# Editing a nanobody against a GCN5-related N-acetyltransferase

The starting design is a 123-residue nanobody that sits against a helix of its target, a GCN5-related N-acetyltransferase from Alphaproteobacteria.

Target sequence: MEERASLETRWLDLTRRQMPEAAAERGWPIRFDHCFQRVLLDNAVRGVWYDAITGRPAYRHAPADILVTAIELGEAALAGRADISDLNRRSLTWRGKRGPSA

Starting nanobody: AVQLQASGGGFVQPGGSLRLSCAASGFTPDSYAMGWFRQAPGKEREFVSAIRMKYVLTYYADSVKGRFTISRDNSKNTVYLQMNSLRAEDTATYYCAAVLVRPGRSAEEYDYWGQGTQVTVSS

Predicted structure:
């Protein structure tokens, strides 16, 4: 469906181009597409995304609610309405990985 | 400031229809959802339906699926709840609500609330 295909296209542009570019410009603690994809999907499911999404690649198999939530979180981060450092910290906490608070 | 104005309640016979409207003002972010809750006297406020405003997805309580339809007008920051095949148990005050991120089914997850509009389904 065009709507699903448009969401997937938006997801890829968001995580592979827009957010990495913002990270370089703004000095974000994460900078690569796979890091953004992890962070956004984890926060959308409020846990480790591969426990909630069956199939790969994740963005093609995520339920629409999860994919849209992940996209909206990324857009909020670009707009400065969400804190990418906090989202990253939550993702690492769910995965049992903890570093010093940023 | 965010304001929600609900309207469209009234009296209707069982099997009838009503259309509720909720107009939002003060919202500028694209990433939010609006929804409807209802509360009958002596009962807790319960989830009815929600819709995401930018990337449209709809959500319904099981008790209203197939009878109620939520929709939005992109140009007016307004959501509508078309209520068909109304029953006496749909009688309640209907409240419009909004949230900036993920819509939930619990009233505590919503940040903004309108005043209610009364829907009465009676013979």
């Amino acid at each position: 469906m065009e709507e699903r295909a448009s969401l997937e296209t938006r997801w890829l542009d968001l995580t592979r181009r827009q957010m990495p570019e913002a990270a370089a410009e703004r000095g974000w603690p994460i900078r690569f597409d796979h890091c953004f994809q992890r962070v956004l999907l984890d926060n959308a499911v409020r846990g480790v995304w591969y426990d909630a999404i069956t199939g790969r690649p994740a963005y093609r198999h995520a339920p629409a609610d999860i994919l849209v939530t992940a996209i909206e979180l990324g857009e909020a981060a670009l707009a400065g309405r969400a804190d990418i450092s906090d989202l990253n910290r939550r993702s690492l906490t769910w995965r049992g990985k903890r570093g010093p608070s940023a | 400031a965010v304001q929600l104005q609900a309207s469209g309640g009234g009296f209707v016979q069982p099997g009838g229809s009503l259309r509720l409207s909720c107009a939002a003002s003060g919202f500028t972010p694209d990433s939010y959802a609006m929804g409807w809750f209802r509360q009958a006297p002596g009962k807790e406020r319960e989830f009815v339906s929600a819709i995401r405003m930018k990337y449209v997805l709809t959500y319904y309580a099981d008790s209203v699926k197939g009878r109620f339809t939520i929709s939005r007008d992109n140009s007016k920051n307004t959501v509508y709840l078309q209520m068909n095949s109304l029953r006496a148990e749909d009688t309640a005050t209907y409240y419009c609500a909004a949230v900036l991120v993920r819509p939930g089914r619990s009233a505590e997850e919503y940040d903004y609330w309108g005043q209610g509009t009364q829907v009465t389904v009676s013979s």

The binder's CDR2 loop makes most of the contact, meeting the target's acidic Asp65, Glu72 and Glu75 and the nonpolar surface around Val68. CDR3 reaches target Thr69, Leu73 and the region around Ala44. Numbering is sequential along each chain and follows no antibody scheme.

All structures and binding effects here are a model's estimates, not measurements. Each round edits the incumbent, the best binder so far, and is judged against it.

## Round 1: Tyr55→His

Binder Tyr55 in CDR2 lies against target Leu7, Val68, Ile71, Glu72 and Glu75, hydrogen-bonding to the last. Is binding worse or better with histidine?

Prediction: Far worse. The variant cannot be placed reliably. The smaller, more polar ring probably covers this partly hydrophobic patch poorly.

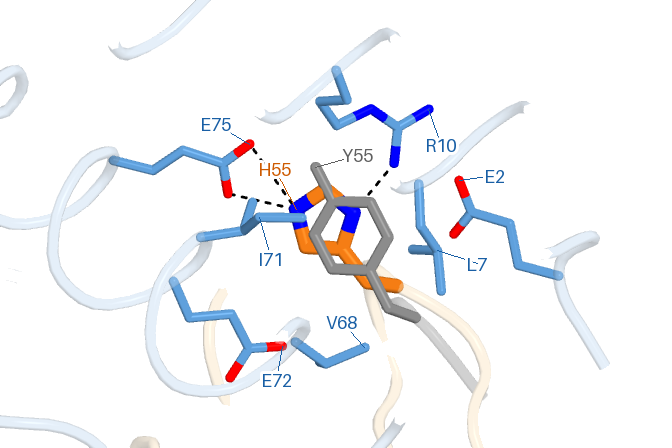
Tyr55→His, with the old side chain gray, the new one orange, and target residues including Leu7, Val68, Ile71 and Glu75 blue. These views use one predicted model apiece and draw its polar contacts as dashes; some don't hold up in repeat predictions, and the text doesn't count them.

## Round 2: Lys54→Asn

Binder Lys54 in CDR2 forms a salt bridge with target Glu75. Should Lys54→Asn be considered a gain-of-binding edit?

Prediction: No, a large loss is expected. No dependable binding position emerges, plausibly because short, neutral asparagine cannot replace the charge pair.

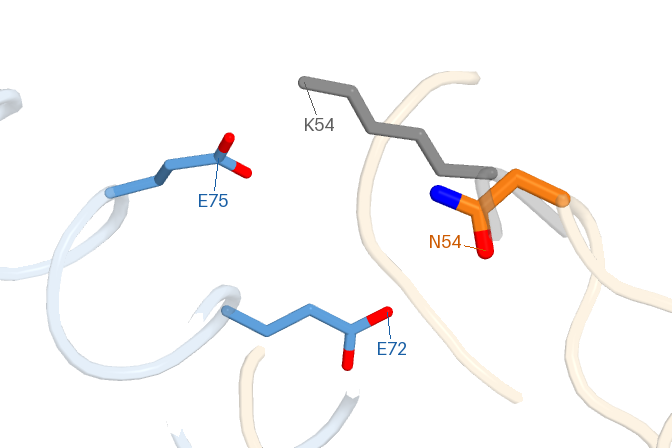
Lys54→Asn beside target Glu72 and Glu75.

## Round 3: Arg52→Tyr

Binder Arg52 in CDR2 forms salt bridges with target Asp65 and Glu72, rests against Val68 and Thr69, and hydrogen-bonds to Thr69. What follows for target engagement with tyrosine here?

Prediction: Probably much weaker engagement. The complex becomes uncertain, likely because an uncharged ring cannot hold both carboxylates as arginine does.

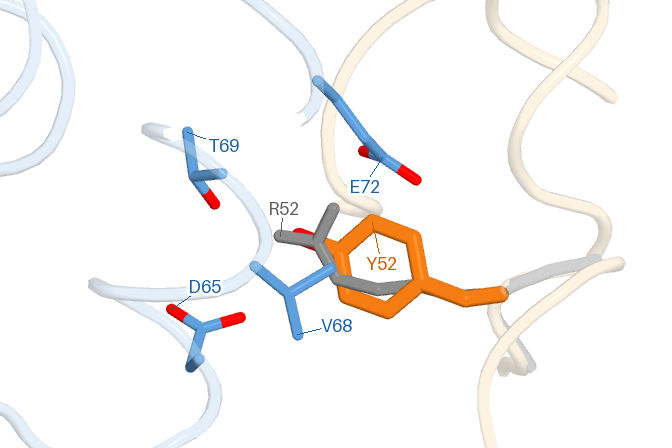
Arg52→Tyr overlaid on the incumbent's pose, with target Asp65, Val68, Thr69 and Glu72.

## Round 4: Arg52→Gly and Arg102→Val

Binder Arg52 bridges target Asp65 and Glu72. In CDR3, Arg102 hydrogen-bonds to the backbone of target Ala44, touches Thr69 and lies near the similarly charged Arg46. Is the variant with Gly52 and Val102 predicted to bind more strongly?

Prediction: No, it appears to bind far more weakly, and its placement is unclear. Both edits remove a long hydrogen-bond donor, so either or both could be responsible.

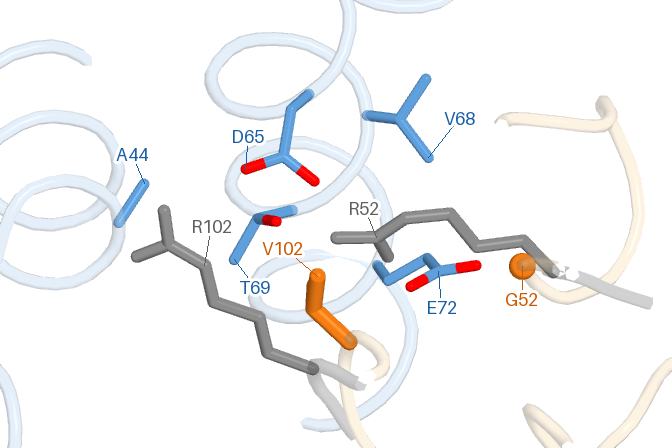
Arg52→Gly and Arg102→Val overlaid on the incumbent's pose, with target Ala44, Asp65, Thr69 and Glu72.

## Round 5: Lys54→His

Binder Lys54 pairs with target Glu75. What does histidine in its place do to binding?

Prediction: It weakens computed binding and leaves the pose in doubt. Histidine is shorter and mostly uncharged at neutral pH, so it is presumably a poorer partner for glutamate.

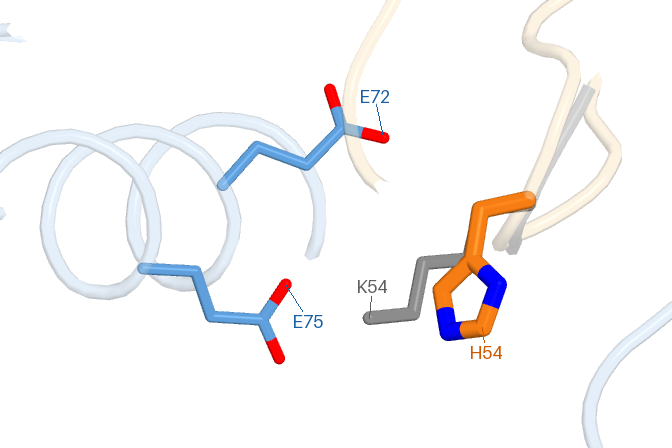
Lys54→His near target Glu72 and Glu75.

## Round 6: Leu57→Phe

Binder Leu57 in CDR2 nestles against target Ala64, Asp65 and Val68. Is binding worse or better with phenylalanine?

Prediction: Far worse, with no trustworthy arrangement of the two chains. Both side chains are hydrophobic, which suggests that shape matters: a broad, rigid ring may not fit where leucine does.

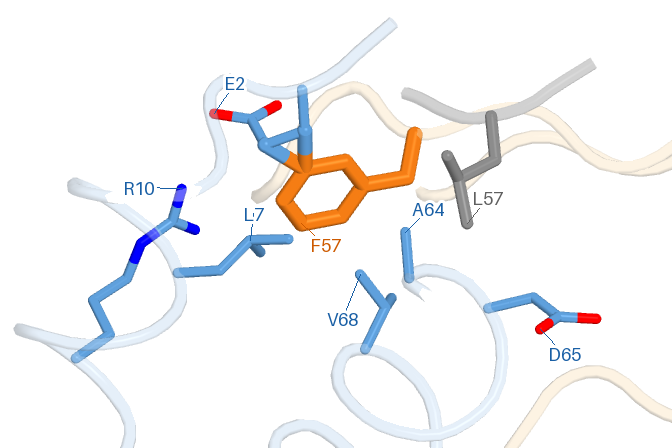
Leu57→Phe with target residues including Ala64, Asp65 and Val68.

## Round 7: Val56→Tyr and Glu109→Asp

Neither Val56 in the binder's CDR2 nor Glu109 in its CDR3 touches the target consistently. Should the variant with Tyr56 and Asp109 count as a gain in binding?

Prediction: Yes, it gains modelled binding, and both edits carry forward. Tyr56 lies against target Met1, while Asp109 makes no lasting contact. The ring's added contact is a plausible cause, but the two effects cannot be separated.

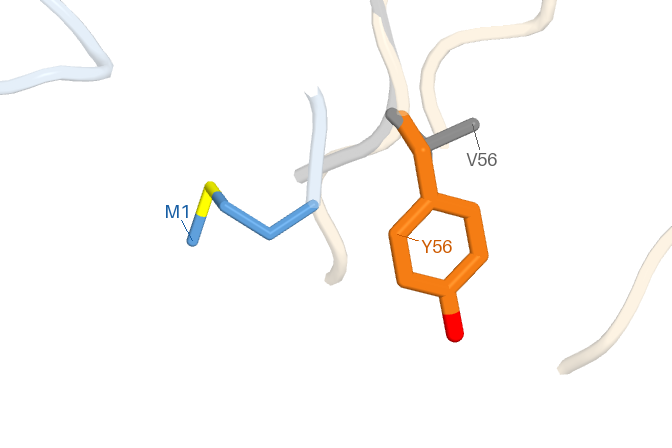
Val56→Tyr beside target Met1.

## Round 8: Ser31→Asp and Leu57→His

In the incumbent, Ser31 of CDR1 touches target Glu72, and binder Leu57 meets target Ala64 and Val68. How do Asp31 and His57 together affect engagement?

Prediction: Engagement is probably much weaker, and the docking is unresolved. Aspartate may repel target Glu72, and histidine may suit the nonpolar patch poorly. Neither edit is tested alone.

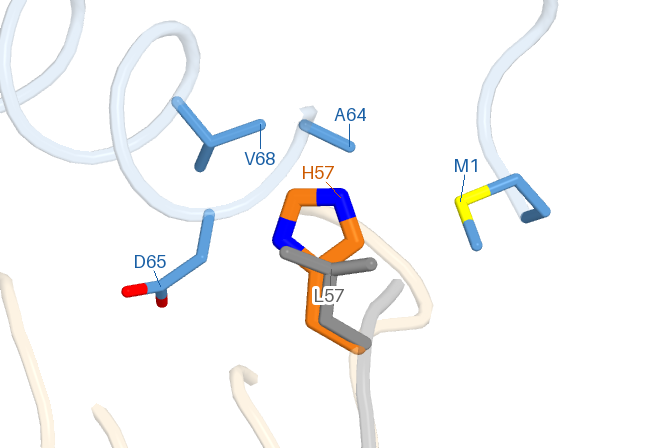
Leu57→His overlaid on the incumbent's pose, with target Met1, Ala64, Asp65 and Val68.

## Round 9: Pro29→Ser and Arg52→Trp

Binder Pro29 in CDR1 rests against target Arg81, while binder Arg52 spans target Asp65 and Glu72. Is the variant with Ser29 and Trp52 predicted to bind more strongly?

Prediction: No, it appears to bind far more weakly and finds no clear position. Tryptophan is the likelier cause, since an aromatic residue at position 52 was enough for a large drop in round 3.

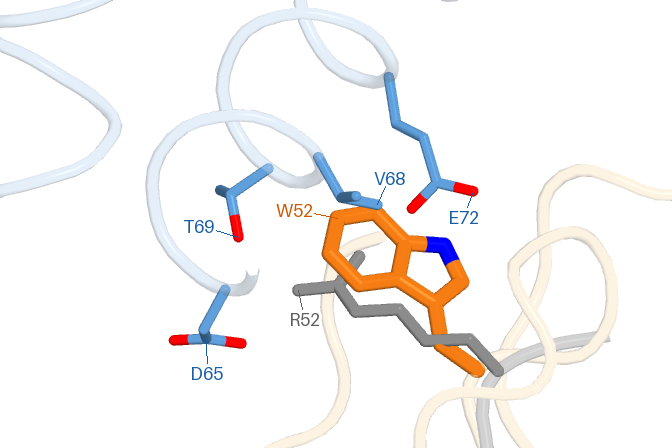
Arg52→Trp overlaid on the incumbent's pose, with target Asp65, Val68, Thr69 and Glu72.

## Round 10: Tyr55→Asn

Binder Tyr55 still covers target Leu7, Val68, Ile71 and Glu72 and hydrogen-bonds to Glu75, and now also touches Glu2. What does asparagine here do to binding?

Prediction: It greatly weakens expected binding, leaving no reliable pose. Asparagine, like histidine, can form hydrogen bonds, so tyrosine's reach and broad ring are probably what both lack.

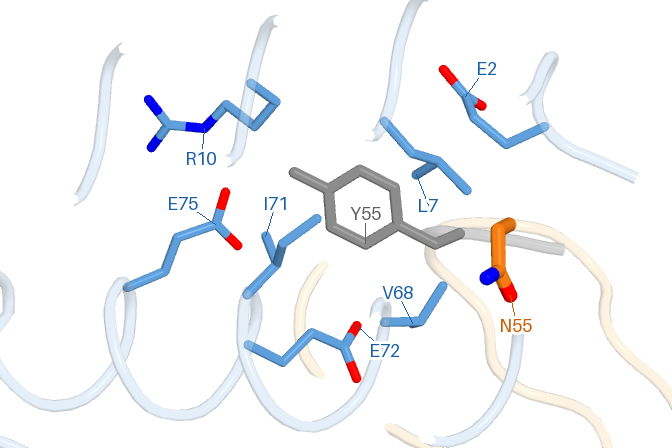
Tyr55→Asn overlaid on the incumbent's pose, with target Leu7, Val68, Ile71 and Glu75.

## Round 11: Arg52→Gln and Tyr59→Glu

Two CDR2 residues share target Asp65: Arg52 through a salt bridge, and Tyr59 through close contact and a hydrogen bond. Is binding worse or better with Gln52 and Glu59?

Prediction: Far worse, and the binder's location is uncertain. Removing a positive charge and adding a negative one probably works against this acidic helix, though each edit's share is unknown.

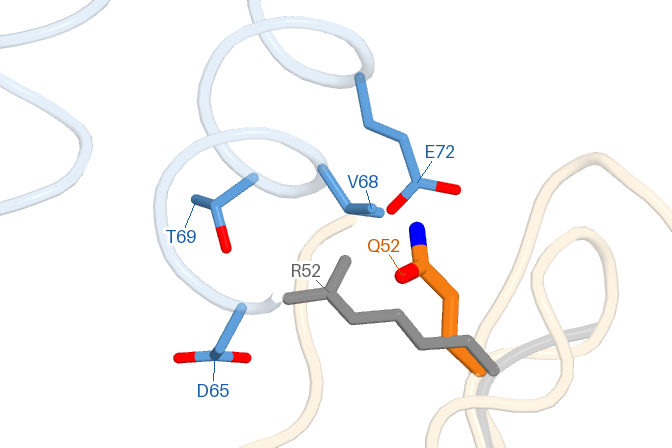
Arg52→Gln overlaid on the incumbent's pose, with target Asp65, Val68, Thr69 and Glu72.

## Round 12: Arg52→Gln and Arg102→Ile

Binder Arg52 pairs with target Asp65 and Glu72. Binder Arg102 now hydrogen-bonds to the target backbone at Asn43 and Ala44 and leans against Ala44 and Arg46. Do Gln52 and Ile102 make a gain-of-binding variant?

Prediction: No, computed binding falls sharply and no convincing complex forms. Glutamine lacks the charge and isoleucine's side chain cannot hydrogen-bond, so both may contribute.

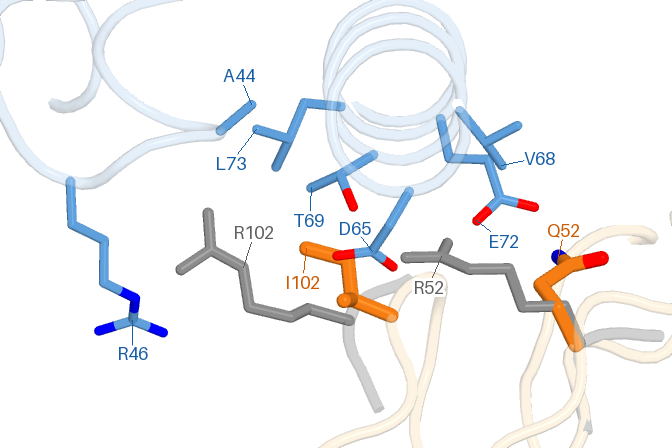
Arg52→Gln and Arg102→Ile overlaid on the incumbent's pose, with target Ala44, Arg46, Asp65 and Glu72.

## Round 13: Lys54→Arg

Binder Lys54 offers its positive charge to target Glu75. What is the consequence for engagement if arginine replaces it?

Prediction: Probably weaker engagement. Arg54 keeps the salt bridge, so the contacts do not explain the drop. Taken with asparagine and histidine, this suggests that lysine's shape matters as well as its charge.

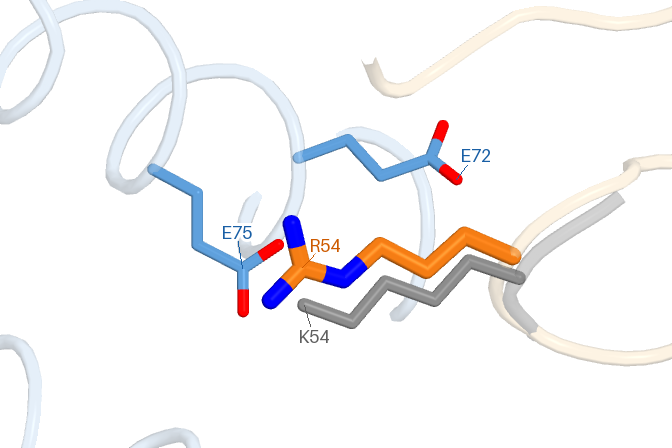
Lys54→Arg alongside target Glu72 and Glu75.

## Round 14: Arg102→Glu

Binder Arg102 hydrogen-bonds to the backbone of target Asn43 and Ala44, close to the target's positive Arg46. Is the glutamate variant predicted to bind more strongly?

Prediction: No, it appears to bind far more weakly, without a settled pose. Glutamate might attract target Arg46, but it cannot donate hydrogen bonds to backbone carbonyls, and those bonds seem to matter more.

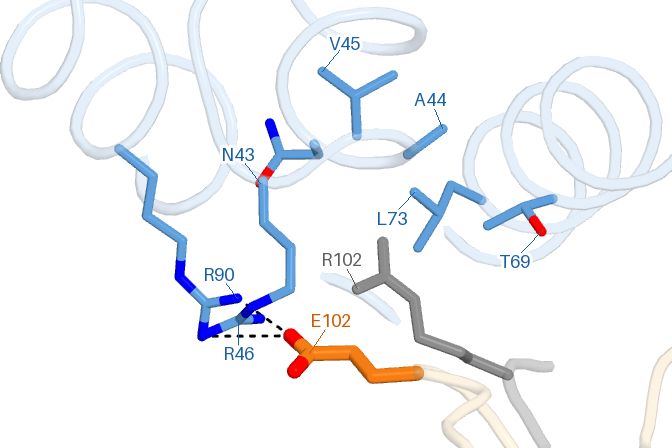
Arg102→Glu with target residues including Asn43, Ala44 and Arg46.

## Round 15: Arg102→Pro

Binder Arg102 reaches the target backbone at Asn43 and Ala44. What does proline here do to binding?

Prediction: It weakens modelled binding, and the interface is poorly defined. Proline also lacks a hydrogen-bond donor, which may explain the loss, and it could reshape CDR3.

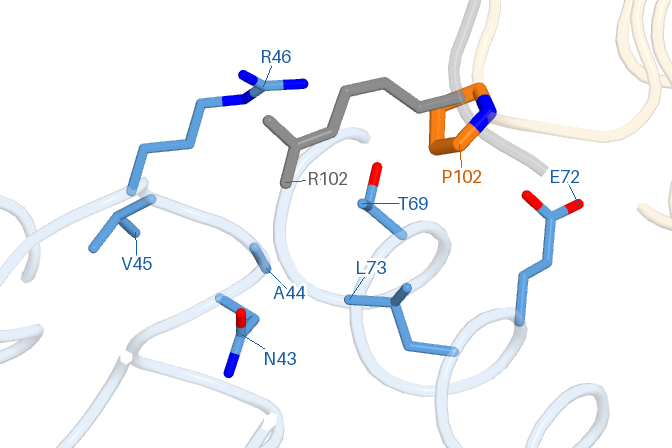
Arg102→Pro near target Asn43, Ala44, Arg46 and Thr69.

## Round 16: Val101→Leu

Binder Val101 in CDR3 touches target Leu73. Is binding worse or better with leucine?

Prediction: Better, and the edit joins the incumbent. Leu101 contacts both Leu73 and Glu72 of the target, although binder Leu57 loses touch with target Val68 in this comparison. The longer nonpolar side chain probably covers the helix more fully.

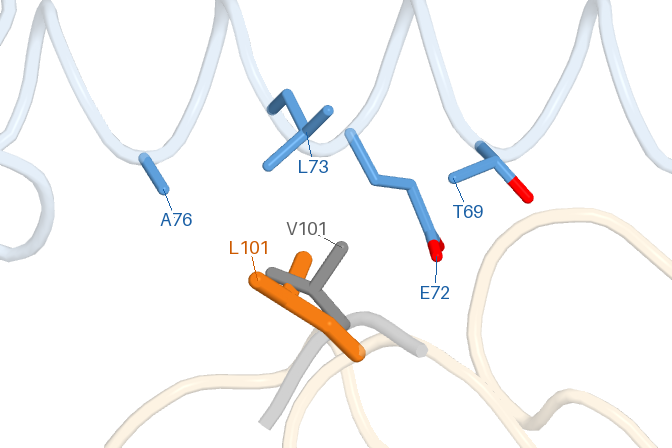
Val101→Leu with target Thr69, Glu72, Leu73 and Ala76.

## Round 17: Pro29→Ser

Binder Pro29 sits against target Arg81. Should Pro29→Ser on its own be considered a gain-of-binding edit?

Prediction: Yes, a gain is expected, and the edit is kept. Ser29 still touches target Arg81, so the contacts offer no explanation, though a less constrained CDR1 might settle more easily. The result also points to Trp52 as the problem in round 9.

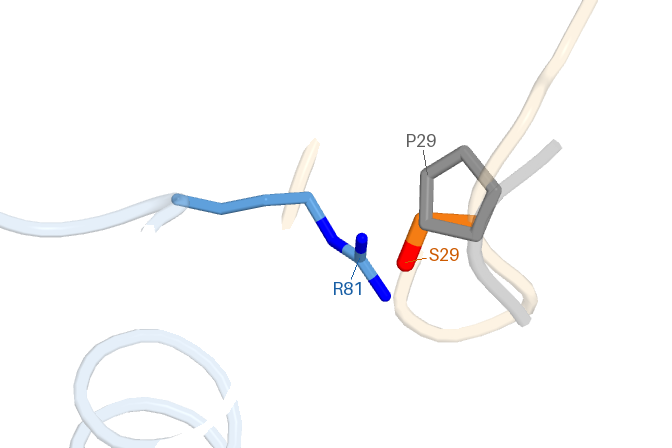
Pro29→Ser beside target Arg81.

## Round 18: Tyr59→Arg

Binder Tyr59 lies against target Asp65 and hydrogen-bonds to it. What happens to engagement with arginine here?

Prediction: It is probably much weaker. Despite its complementary charge, Arg59 makes no persistent target contact. Binder Arg102 also loses its contacts with target Asn43 and Arg46, while binder Pro103 picks up target Leu73 and Leu87. Tyrosine may therefore help orient the whole binder.

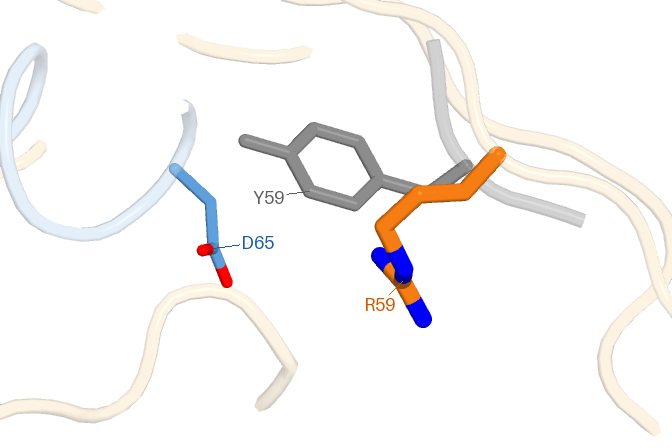
Tyr59→Arg with target Asp65.

## Round 19: Tyr56→Lys

Binder Tyr56 rests against target Met1. Is the lysine variant predicted to bind more strongly?

Prediction: No, it appears to bind more weakly. Lys56 has no consistent target partner, and binder Tyr55 loses contact with target Glu2. Binder Ser29 gains a hydrogen bond to target Arg81 and binder Ser31 touches target Glu72, but these apparently do not offset the losses at the target's N-terminus.

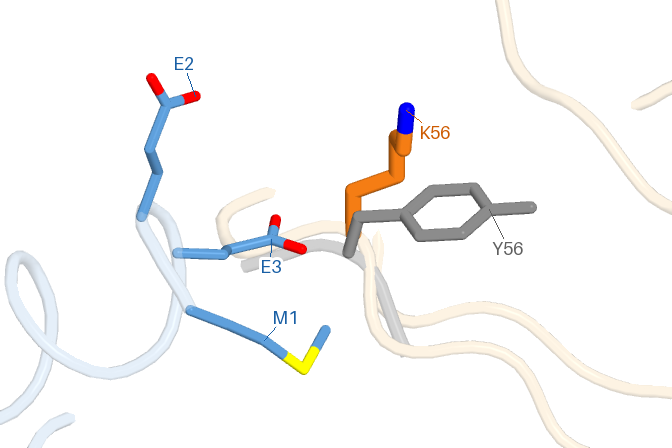
Tyr56→Lys with target Met1, Glu2 and Glu3.

## The resulting design

The best design overall is the incumbent from round 17, carrying Pro29→Ser, Val56→Tyr, Val101→Leu and Glu109→Asp. It ranks far above the start in predicted binding, and its interface is modelled with confidence.

Final nanobody: AVQLQASGGGFVQPGGSLRLSCAASGFTSDSYAMGWFRQAPGKEREFVSAIRMKYYLTYYADSVKGRFTISRDNSKNTVYLQMNSLRAEDTATYYCAAVLLRPGRSAEDYDYWGQGTQVTVSS

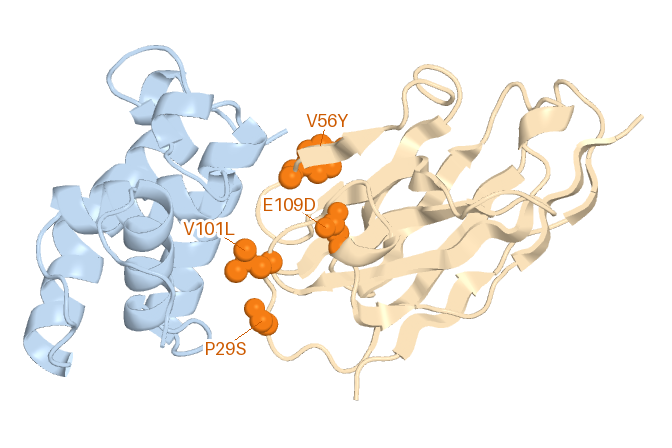
The whole final complex, with the target pale blue, the binder pale orange and side chains that differ from the start as orange spheres.

## What this target wants from a binder

The predictions favor a CDR2 that matches both the charges and the nonpolar surface of the target helix. Binder position 52 needs arginine to span target Asp65 and Glu72, and position 54 does best with lysine facing target Glu75. Tyrosine suits position 55, covering target Leu7, Val68 and Ile71 while hydrogen-bonding to Glu75, and position 59, where it bonds to target Asp65. Leucine suits position 57, which meets target Ala64, Asp65 and Val68 in the final model.

In CDR3, the predictions favor Arg102 reaching the target backbone around Asn43, despite the positive charge nearby, and Leu101 against target Glu72 and Leu73. At the edges, they prefer serine to proline at binder position 29 and tyrosine to lysine at 56. Binder Asp109 has no separately established benefit.

They argue against shrinking binder Tyr55, putting a ring at 52 or 57, or stripping position 102 of its hydrogen-bond donors. Acidic residues facing the acidic helix also look unfavorable, though they appear only in paired edits. Positive charge alone is not enough, since arginine at either 54 or 59 lowers predicted binding.